The target is a DUF5082 domain-containing protein from Bacillaceae: MSAYLSYLYEQLRKKEEELEKLEAAKPKLEGIQQEFKAKITMCKDPELTADTFKGEHATDFDKIRTELKEEYKDLFDGQLEDVLNQIERRIEEIKEEIKSLKEQIAAEEARLAAEAKAAADAAAKAN

The starting design was a 72-residue minibinder: MSYIEKAKEKIEKLISAFEELKKGEIFENKPEQEKLQSILKKAEKIFYMFLANYYYENTGDKEIYEKILSQA

In silico complex, binder last:
Amino acid sequence: MSAYLSYLYEQLRKKEEELEKLEAAKPKLEGIQQEFKAKITMCKDPELTADTFKGEHATDFDKIRTELKEEYKDLFDGQLEDVLNQIERRIEEIKEEIKSLKEQIAAEEARLAAEAKAAADAAAKAN
Amino acid sequence: MSYIEKAKEKIEKLISAFEELKKGEIFENKPEQEKLQSILKKAEKIFYMFLANYYYENTGDKEIYEKILSQA
């Protein structure tokens, strides 16, 4: 196998391995994102009451719970959503790279086959 | 189960999923790796916020709230 062809096959193996890892990771992260979305009300649990102790701090408790809810929402709607979009773009990029590598391998194999045939034909004519 | 334990379970599950991605080194030296690290730091901060809120709401002690948050 030519050195160039061996290089192309090794690049293809690396890209296929990366794709497999991304495709396994994506549904895990999507599942976690949906679990966080479904539990956003957890940031407001338990419900505050007008007990003497909690009434003294009720405005603070409402404020710190609101701050927590905002950070929680940014995690799944902002940060995790951005990563999922990046993973999706990377998956599509790798698929195109794999397609290109397969085309390059096919072209190189055809070129080598044509060269071997030409050499064989030339040798036959010399005899 | 308390809301703290529920929050801990969800955050730990997210952290575990991201650590599996790091083991694969799939985003090593890529912009996506920095994003994943930022998400992990934010998830830890959110857990400390749950914990700080919980102890403040159950004790009335704002000093313990601030102390817990300072560790995030």
């Amino acid at each position: 196998m030519s050195a160039y062809l061996s290089y192309l096959y090794e690049q293809l193996r690396k890209k296929e391995e990366e794709l497999e890892k991304l495709e396994a990771a994506k549904p895990k992260l999507e599942g976690i994102q949906q679990e966080f979305k479904a539990k956003i009300t957890m940031c407001k649990d338990p419900e505050l009451t007008a007990d003497t102790f909690k009434g003294e701090h009720a405005t603070d408790f409402d404020k710190i719970r609101t701050e927590l809810k905002e950070e929680y929402k940014d995690l799944f709607d902002g940060q995790l959503e951005d990563v999922l979009n990046q993973i999706e773009r990377r998956i599509e990029e790798i698929k195109e790279e794999i397609k290109s590598l397969k085309e390059q391998i096919a072209a190189e194999e055809a070129r080598l086959a044509a060269e071997a045939k030409a050499a064989a034909d030339a040798a036959a004519k010399a005899n | 189960m308390s809301y703290i334990e529920k929050a801990k379970e969800k955050i730990e599950k997210l952290i575990s999923a991201f650590e599996e991605l790091k083991k694969g080194e799939i985003f090593e030296n890529k912009p996506e790796q920095e994003k994943l690290q930022s998400i992990l730091k934010k998830a830890e901060k959110i857990f400390y916020m749950f914990l700080a809120n919980y102890y403040y709401e159950n004790t009335g002690d704002k000093e313990i709230y601030e102390k817990i948050l300072s560790q995030a």

The site lay mostly along the target's helices, where L22, L29, I32, F36, M42, F61, I64, L68, Y72, L75, V83 and I87 formed a long hydrophobic strip, bordered by charged residues such as K28, E35, E71, D74 and D82. The binder laid helices 1 and 2 along this strip, with helix 3 touching one end. All structures and binding outcomes here are computed predictions, unsupported by experiment.

## Round 1: F50V/T59W

F50V/T59W was likely a major setback relative to the starting design, the first parent. Binder F50, on helix 2, had nestled among target M42, C43, L68 and Y72, while T59 only grazed target F53. The variant could not be placed reliably. Valine may have underfilled the pocket, though the added tryptophan could also be responsible.

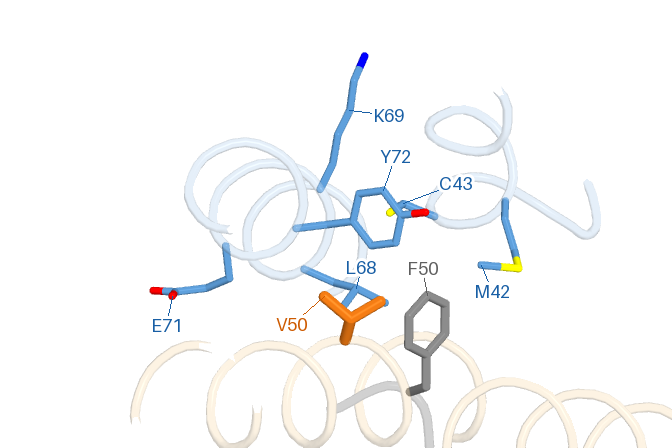
F50V laid onto the parent's pose near target M42, C43, L68 and Y72, with the old side chain gray, the new one orange and target residues blue. Throughout, dashed lines are the polar contacts of just the one model drawn; the description keeps to bonds found in a majority of the models.

## Round 2: E20K/I46F

With E20K/I46F, predicted affinity fell sharply. Binder E20 had formed a salt bridge with target K28, and I46 had rested against target E71, Y72 and L75. No convincing complex emerged. Lysine would face a like charge, and phenylalanine may have been too large for its space.

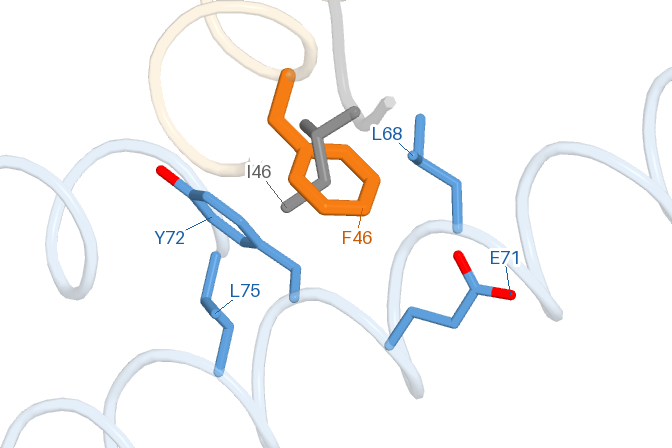
I46F beside target L68, E71, Y72 and L75.

## Round 3: K35H/K45R

Modelled binding by the K35H/K45R variant resembled that of the parent, which was kept. At binder position 35, histidine gave up the salt bridge to target D82 but hydrogen-bonded to Q86 as well as Q79. Arginine at 45 lost the bridge to target E71. Neither salt bridge therefore seemed essential.

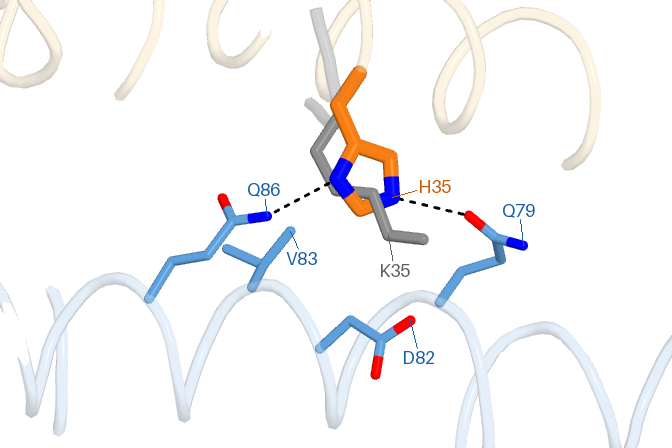
K35H beside target Q79, D82, V83 and Q86.

## Round 4: I46L/F50H

Following I46L/F50H, computed binding was greatly reduced. The original residues, a turn apart on helix 2, had together covered target M42, C43, L68, E71, Y72 and L75, and the variant had no dependable pose. Polar histidine may suit this greasy patch poorly, and leucine's different branching could have spoiled the fit.

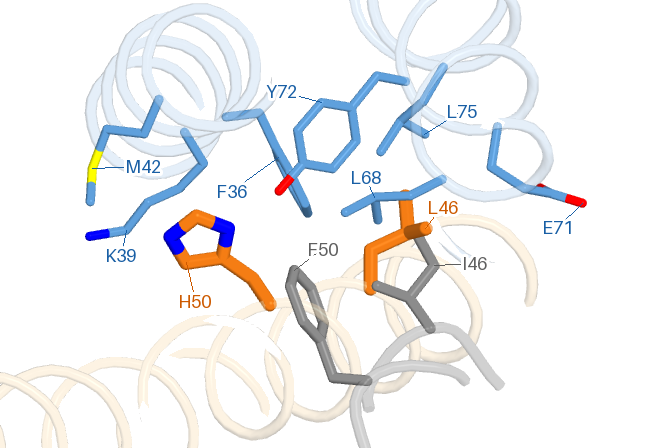
I46L/F50H among target M42, L68, Y72 and L75.

## Round 5: Y3H/A43F

Y3H/A43F was likely a large step backward. Binder Y3 had leaned on target D45, and A43 had just brushed target L75. The variant's position was uncertain. A ring in place of the small alanine could have held helix 2 off the target, but its effect was not separated from that of Y3H.

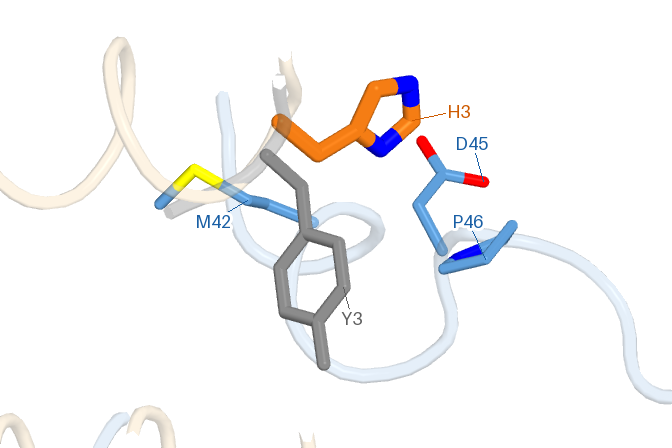
Y3H laid onto the parent's pose near target M42, D45 and P46.

## Round 6: K10L/I46V/K62Y

With K10L/I46V/K62Y, predicted affinity rose greatly, and this variant became the parent. On helix 1, leucine at 10 gave up a salt bridge to target E35 but lay against E35, F36, K39 and, newly, Y72. Binder V46 kept isoleucine's partners, while Y62 lost the bridge to target D60 and made no steady contact. Binder L14 and A43 gained packing on target L80 and L75, respectively. Better hydrophobic seating plausibly outweighed the lost charge pairs, though no substitution can be credited alone.

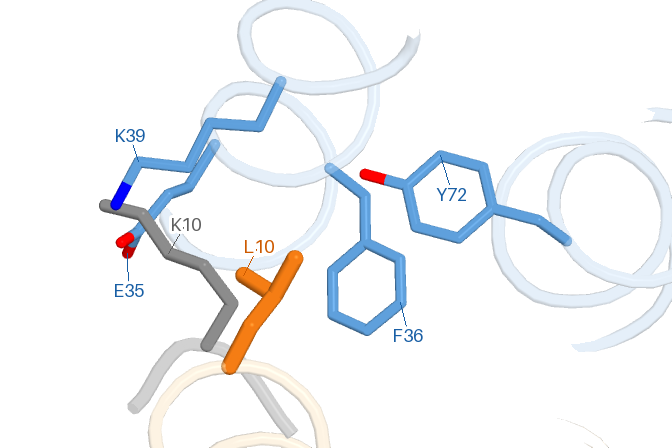
K10L beside target E35, F36, K39 and Y72.

## Round 7: M1F/F27Y/K35Q

Modelled binding by the M1F/F27Y/K35Q variant trailed that of the new parent. In the binder's loop, F27 had packed against target Q86 and I87, whereas tyrosine only hydrogen-bonded to Q86. Binder Q35 also bonded to Q86, abandoning target D82, and F1 found no lasting partner. The hydrogen bonds apparently did not repay the contacts lost.

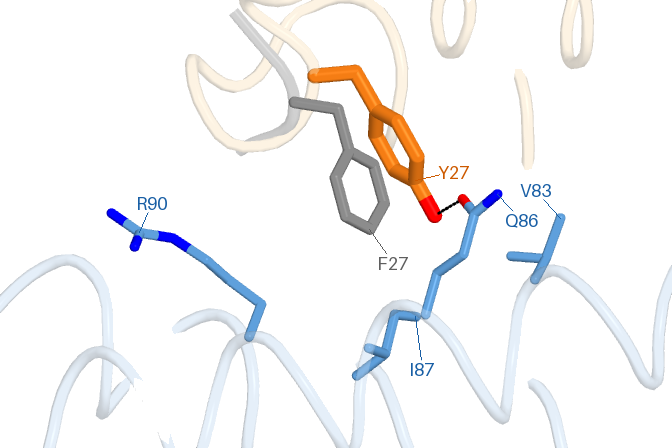
F27Y beside target V83, Q86, I87 and R90.

## Round 8: K6L/I39Y/F50W

Following K6L/I39Y/F50W, computed binding was reduced. Binder L6 gained contacts with target K39, I40 and C43, and binder Y39 added target D82 and V83. However, W50 only skimmed target L68, leaving the pocket that phenylalanine had filled. That loss may have outweighed the gains.

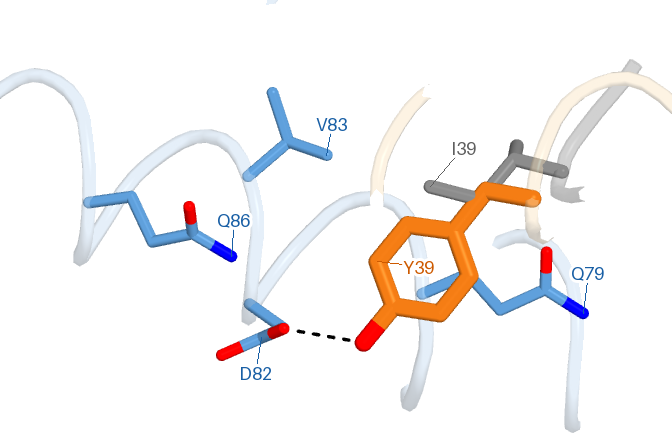
I39Y beside target Q79, D82, V83 and Q86.

## Round 9: L10F/F50K

L10F/F50K was likely a severe setback. Binder L10 and F50 had both touched target Y72, and their replacement left no credible binding arrangement. Burying lysine's charge among target M42, L68 and Y72 would be costly, and a ring at 10 might crowd target F36.

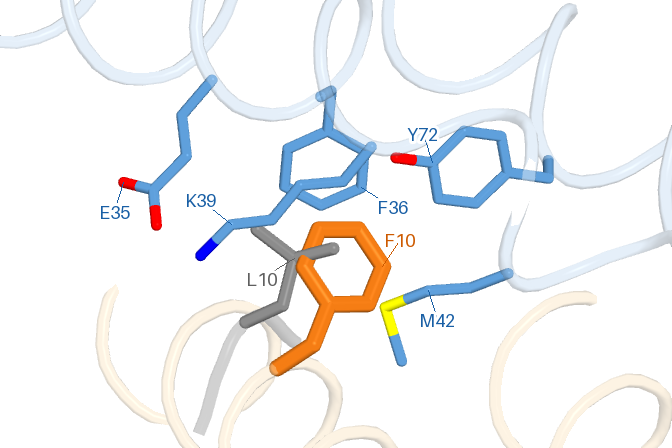
L10F laid onto the parent's pose near target E35, F36, K39 and Y72.

## Round 10: F27V/K42F

With F27V/K42F, expected affinity dropped steeply. Binder K42 had paired with target E71 and D74 while lying along L75 and Q79. The variant could not be positioned with confidence. Phenylalanine cannot complement those acids, and valine at 27 may have been too short to reach target Q86 and I87.

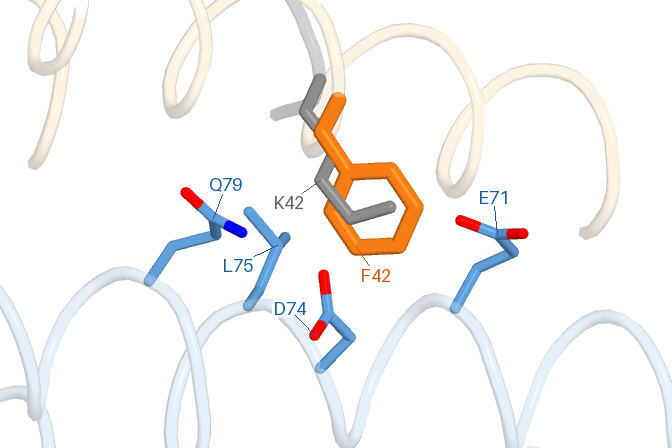
K42F laid onto the parent's pose near target E71, D74, L75 and Q79.

## Round 11: M1P/K13F/A43L

Predicted binding by the M1P/K13F/A43L variant fell far behind the parent's. Binder M1 had hardly touched the target, but K13 had bridged to target E35 and A43 had sat against target L75. With no reliable pose to inspect, the lost charge pair and crowding at 43 both remained plausible causes.

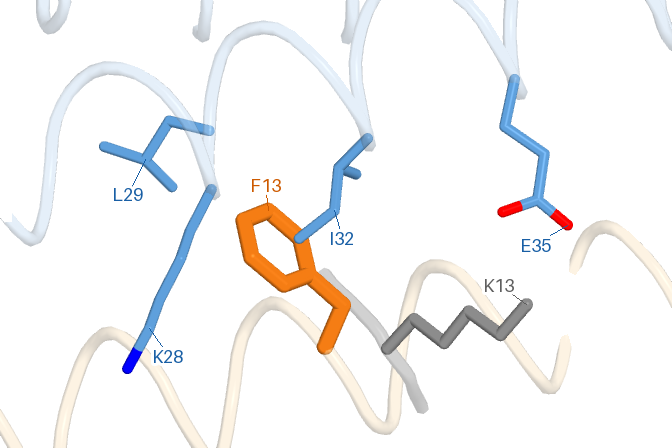
K13F laid onto the parent's pose near target K28, L29, I32 and E35.

## Round 12: Y3F/E20I/A43L

Following Y3F/E20I/A43L, modelled binding was much weaker. The substitutions removed the hydroxyl of binder Y3, which had hydrogen-bonded to the backbone of target M42, and the charge that had paired with target K28. As with both earlier variants enlarging A43, no trustworthy complex resulted, suggesting little room beside target L75.

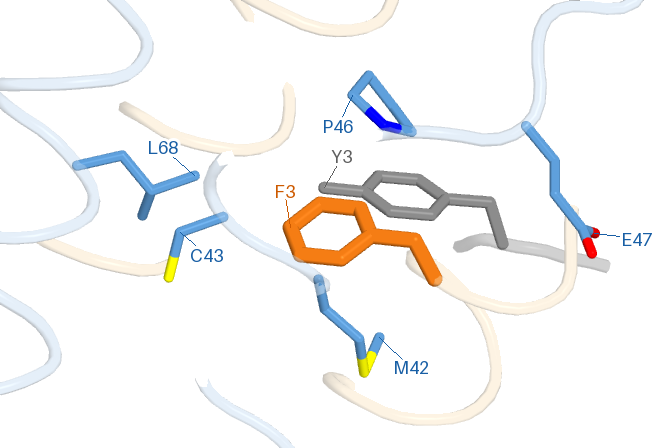
Y3F laid onto the parent's pose near target M42, C43 and P46.

## Round 13: Y3K/E57S

Y3K/E57S was likely a setback. Lysine at binder position 3 exchanged contacts with target M42 and P46 for a salt bridge to D45. Serine at 57 still touched target F61 but lost L48 and the bridge to R65. The new charge pair probably could not offset the reduced packing.

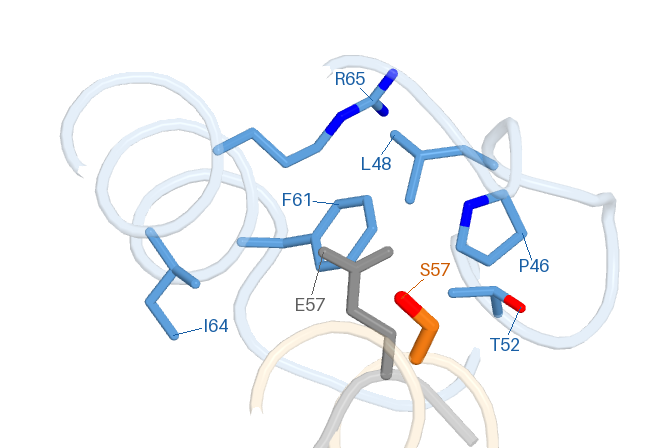
E57S beside target L48, F61 and R65.

## Round 14: F18I/N53L

With F18I/N53L, predicted affinity increased, and both substitutions were carried forward. On helix 2, N53 had contacted only target I64, hydrogen-bonding to its backbone. Leucine instead spread across target P46, F61, I64, R65 and L68. On helix 1, I18 kept target L29 but lost L80 and V83. Filling the largely nonpolar hollow at 53 seemed the likelier source of the gain, although it was not tested alone.

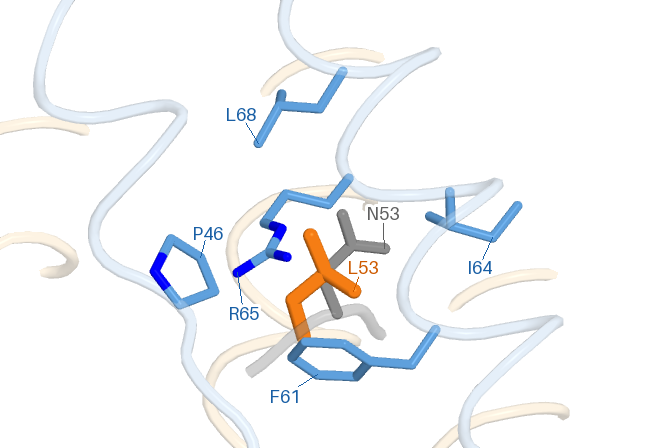
N53L among target P46, F61, I64, R65 and L68.

## Round 15: I18L/Y56N/L69Q

Computed binding by the I18L/Y56N/L69Q variant fell short of the new parent's. Binder L18 still met target L29, but N56 lost tyrosine's contacts with target L48 and F61, and Q69 on helix 3 let go of target I64. The polar replacements probably uncovered this end of the strip.

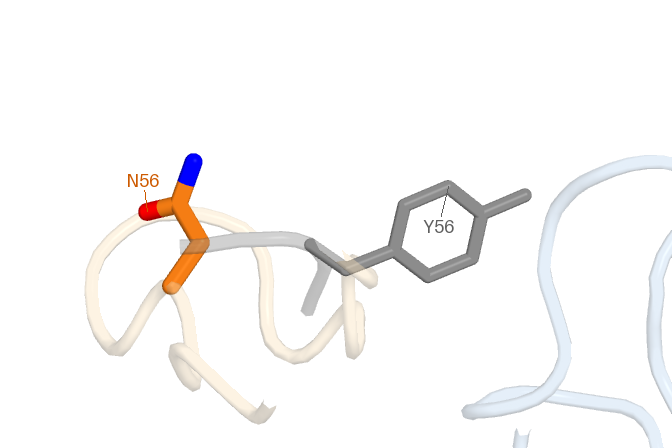
Y56N with the parent laid onto the new pose and no target residue near enough to draw.

## Round 16: E20S/E57M

Following E20S/E57M, predicted binding was reduced. Serine at binder position 20 lost the salt bridge to target K28. Methionine at 57 touched target L48 and F61 instead of E47, while binder L53 slipped off target P46 and L68. Either the missing bridge or the disturbed packing could explain the decline.

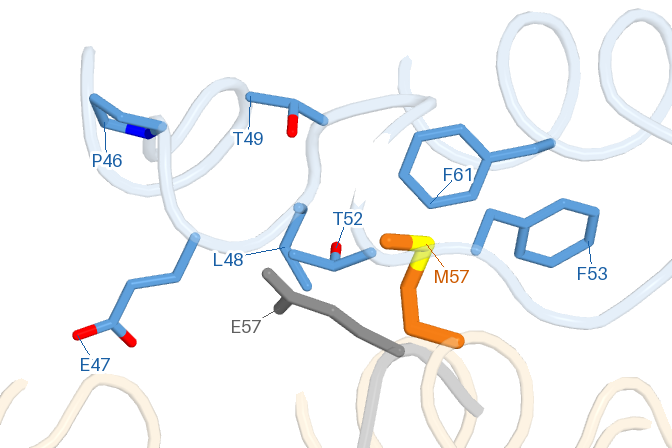
E57M beside target P46, E47, L48 and F61.

## Round 17: L14H/F50Y

L14H/F50Y was likely a major loss. Histidine at binder position 14 kept target I32 and F36 and hydrogen-bonded to E35, but lost L75 and L80. Binder Y50 retained only target L68 from its pocket. Both substitutions put polar groups into the hydrophobic center, where burial was probably unfavorable.

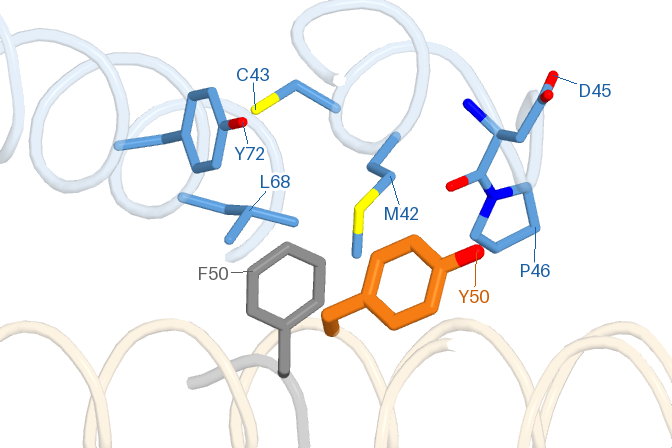
F50Y beside target M42, C43, L68 and Y72.

## Round 18: V46R/E57W

With V46R/E57W, expected affinity decreased greatly. Binder V46 had fitted against target E71, Y72 and L75, and E57 had touched target E47. No well-defined complex was predicted. Arginine was probably too long and polar for valine's space despite the nearby acid, though tryptophan may have contributed.

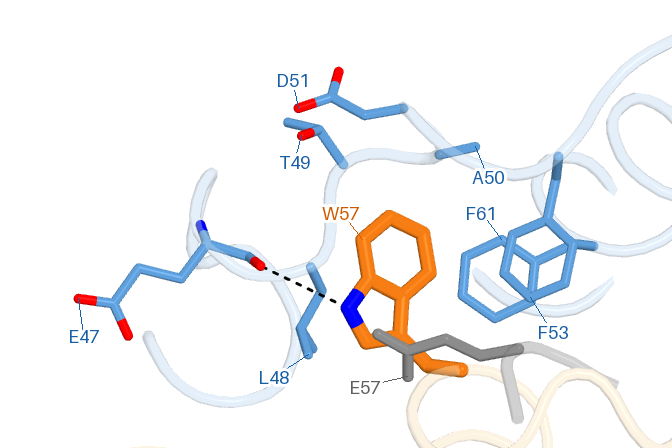
E57W beside target E47, L48, F53 and F61.

## Round 19: F27N/E57R

Modelled binding by the F27N/E57R variant trailed that of the parent. Binder F27 had covered target L22, Q86, I87 and R90, and asparagine held none of them. Arginine at 57 touched target L48 without pairing with E47. Losing the loop's aromatic anchor was the more evident explanation.

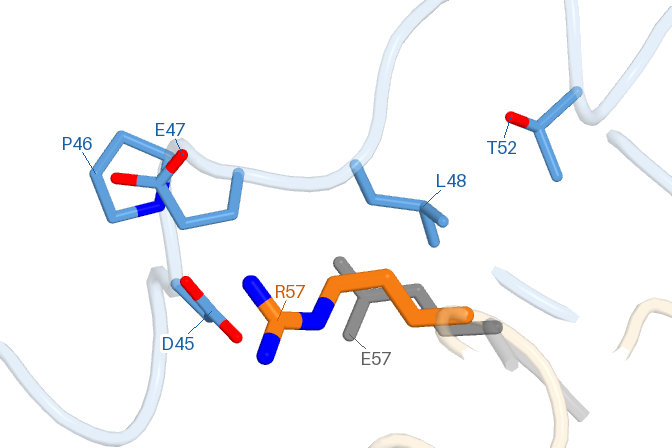
E57R beside target D45, P46, E47 and L48.

## The resulting design

The best design came from round 14, carried K10L/F18I/I46V/N53L/K62Y, and was predicted to bind far better than the start: MSYIEKAKELIEKLISAIEELKKGEIFENKPEQEKLQSILKKAEKVFYMFLALYYYENTGDYEIYEKILSQA

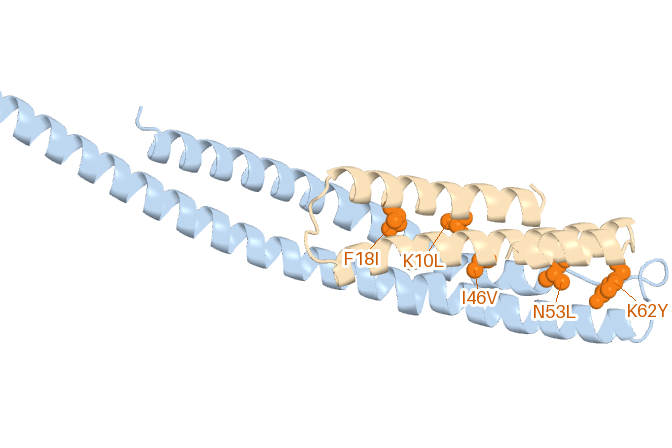
The final complex, with the target pale blue, the binder pale orange and the K10L/F18I/I46V/N53L/K62Y side chains as orange spheres.

The predictions favored continuous, closely fitted hydrophobic cover of the target's strip, although substitutions always came in groups and each positional preference is an inference. At the center, that meant binder leucines at 10 and 14 against target F36, a compact branched residue such as valine at 46, and alanine at 43 beside target L75. Phenylalanine suited position 50, since every variant with a smaller, larger or more polar residue there fared worse. Toward the ends, the predictions favored binder F27 over target L22 and I87, and binder L53, Y56 and L69 around target F61 and I64.

Along the rim, they favored keeping binder K13, E20 and K42 opposite target E35, K28 and the E71 and D74 pair, respectively, whereas salt bridges from binder positions 10, 35, 45 and 62 appeared dispensable. The changes to avoid were added bulk at 43 or 46, polar groups at 14, 27 or 50, and trading fitted nonpolar contacts for peripheral hydrogen bonds.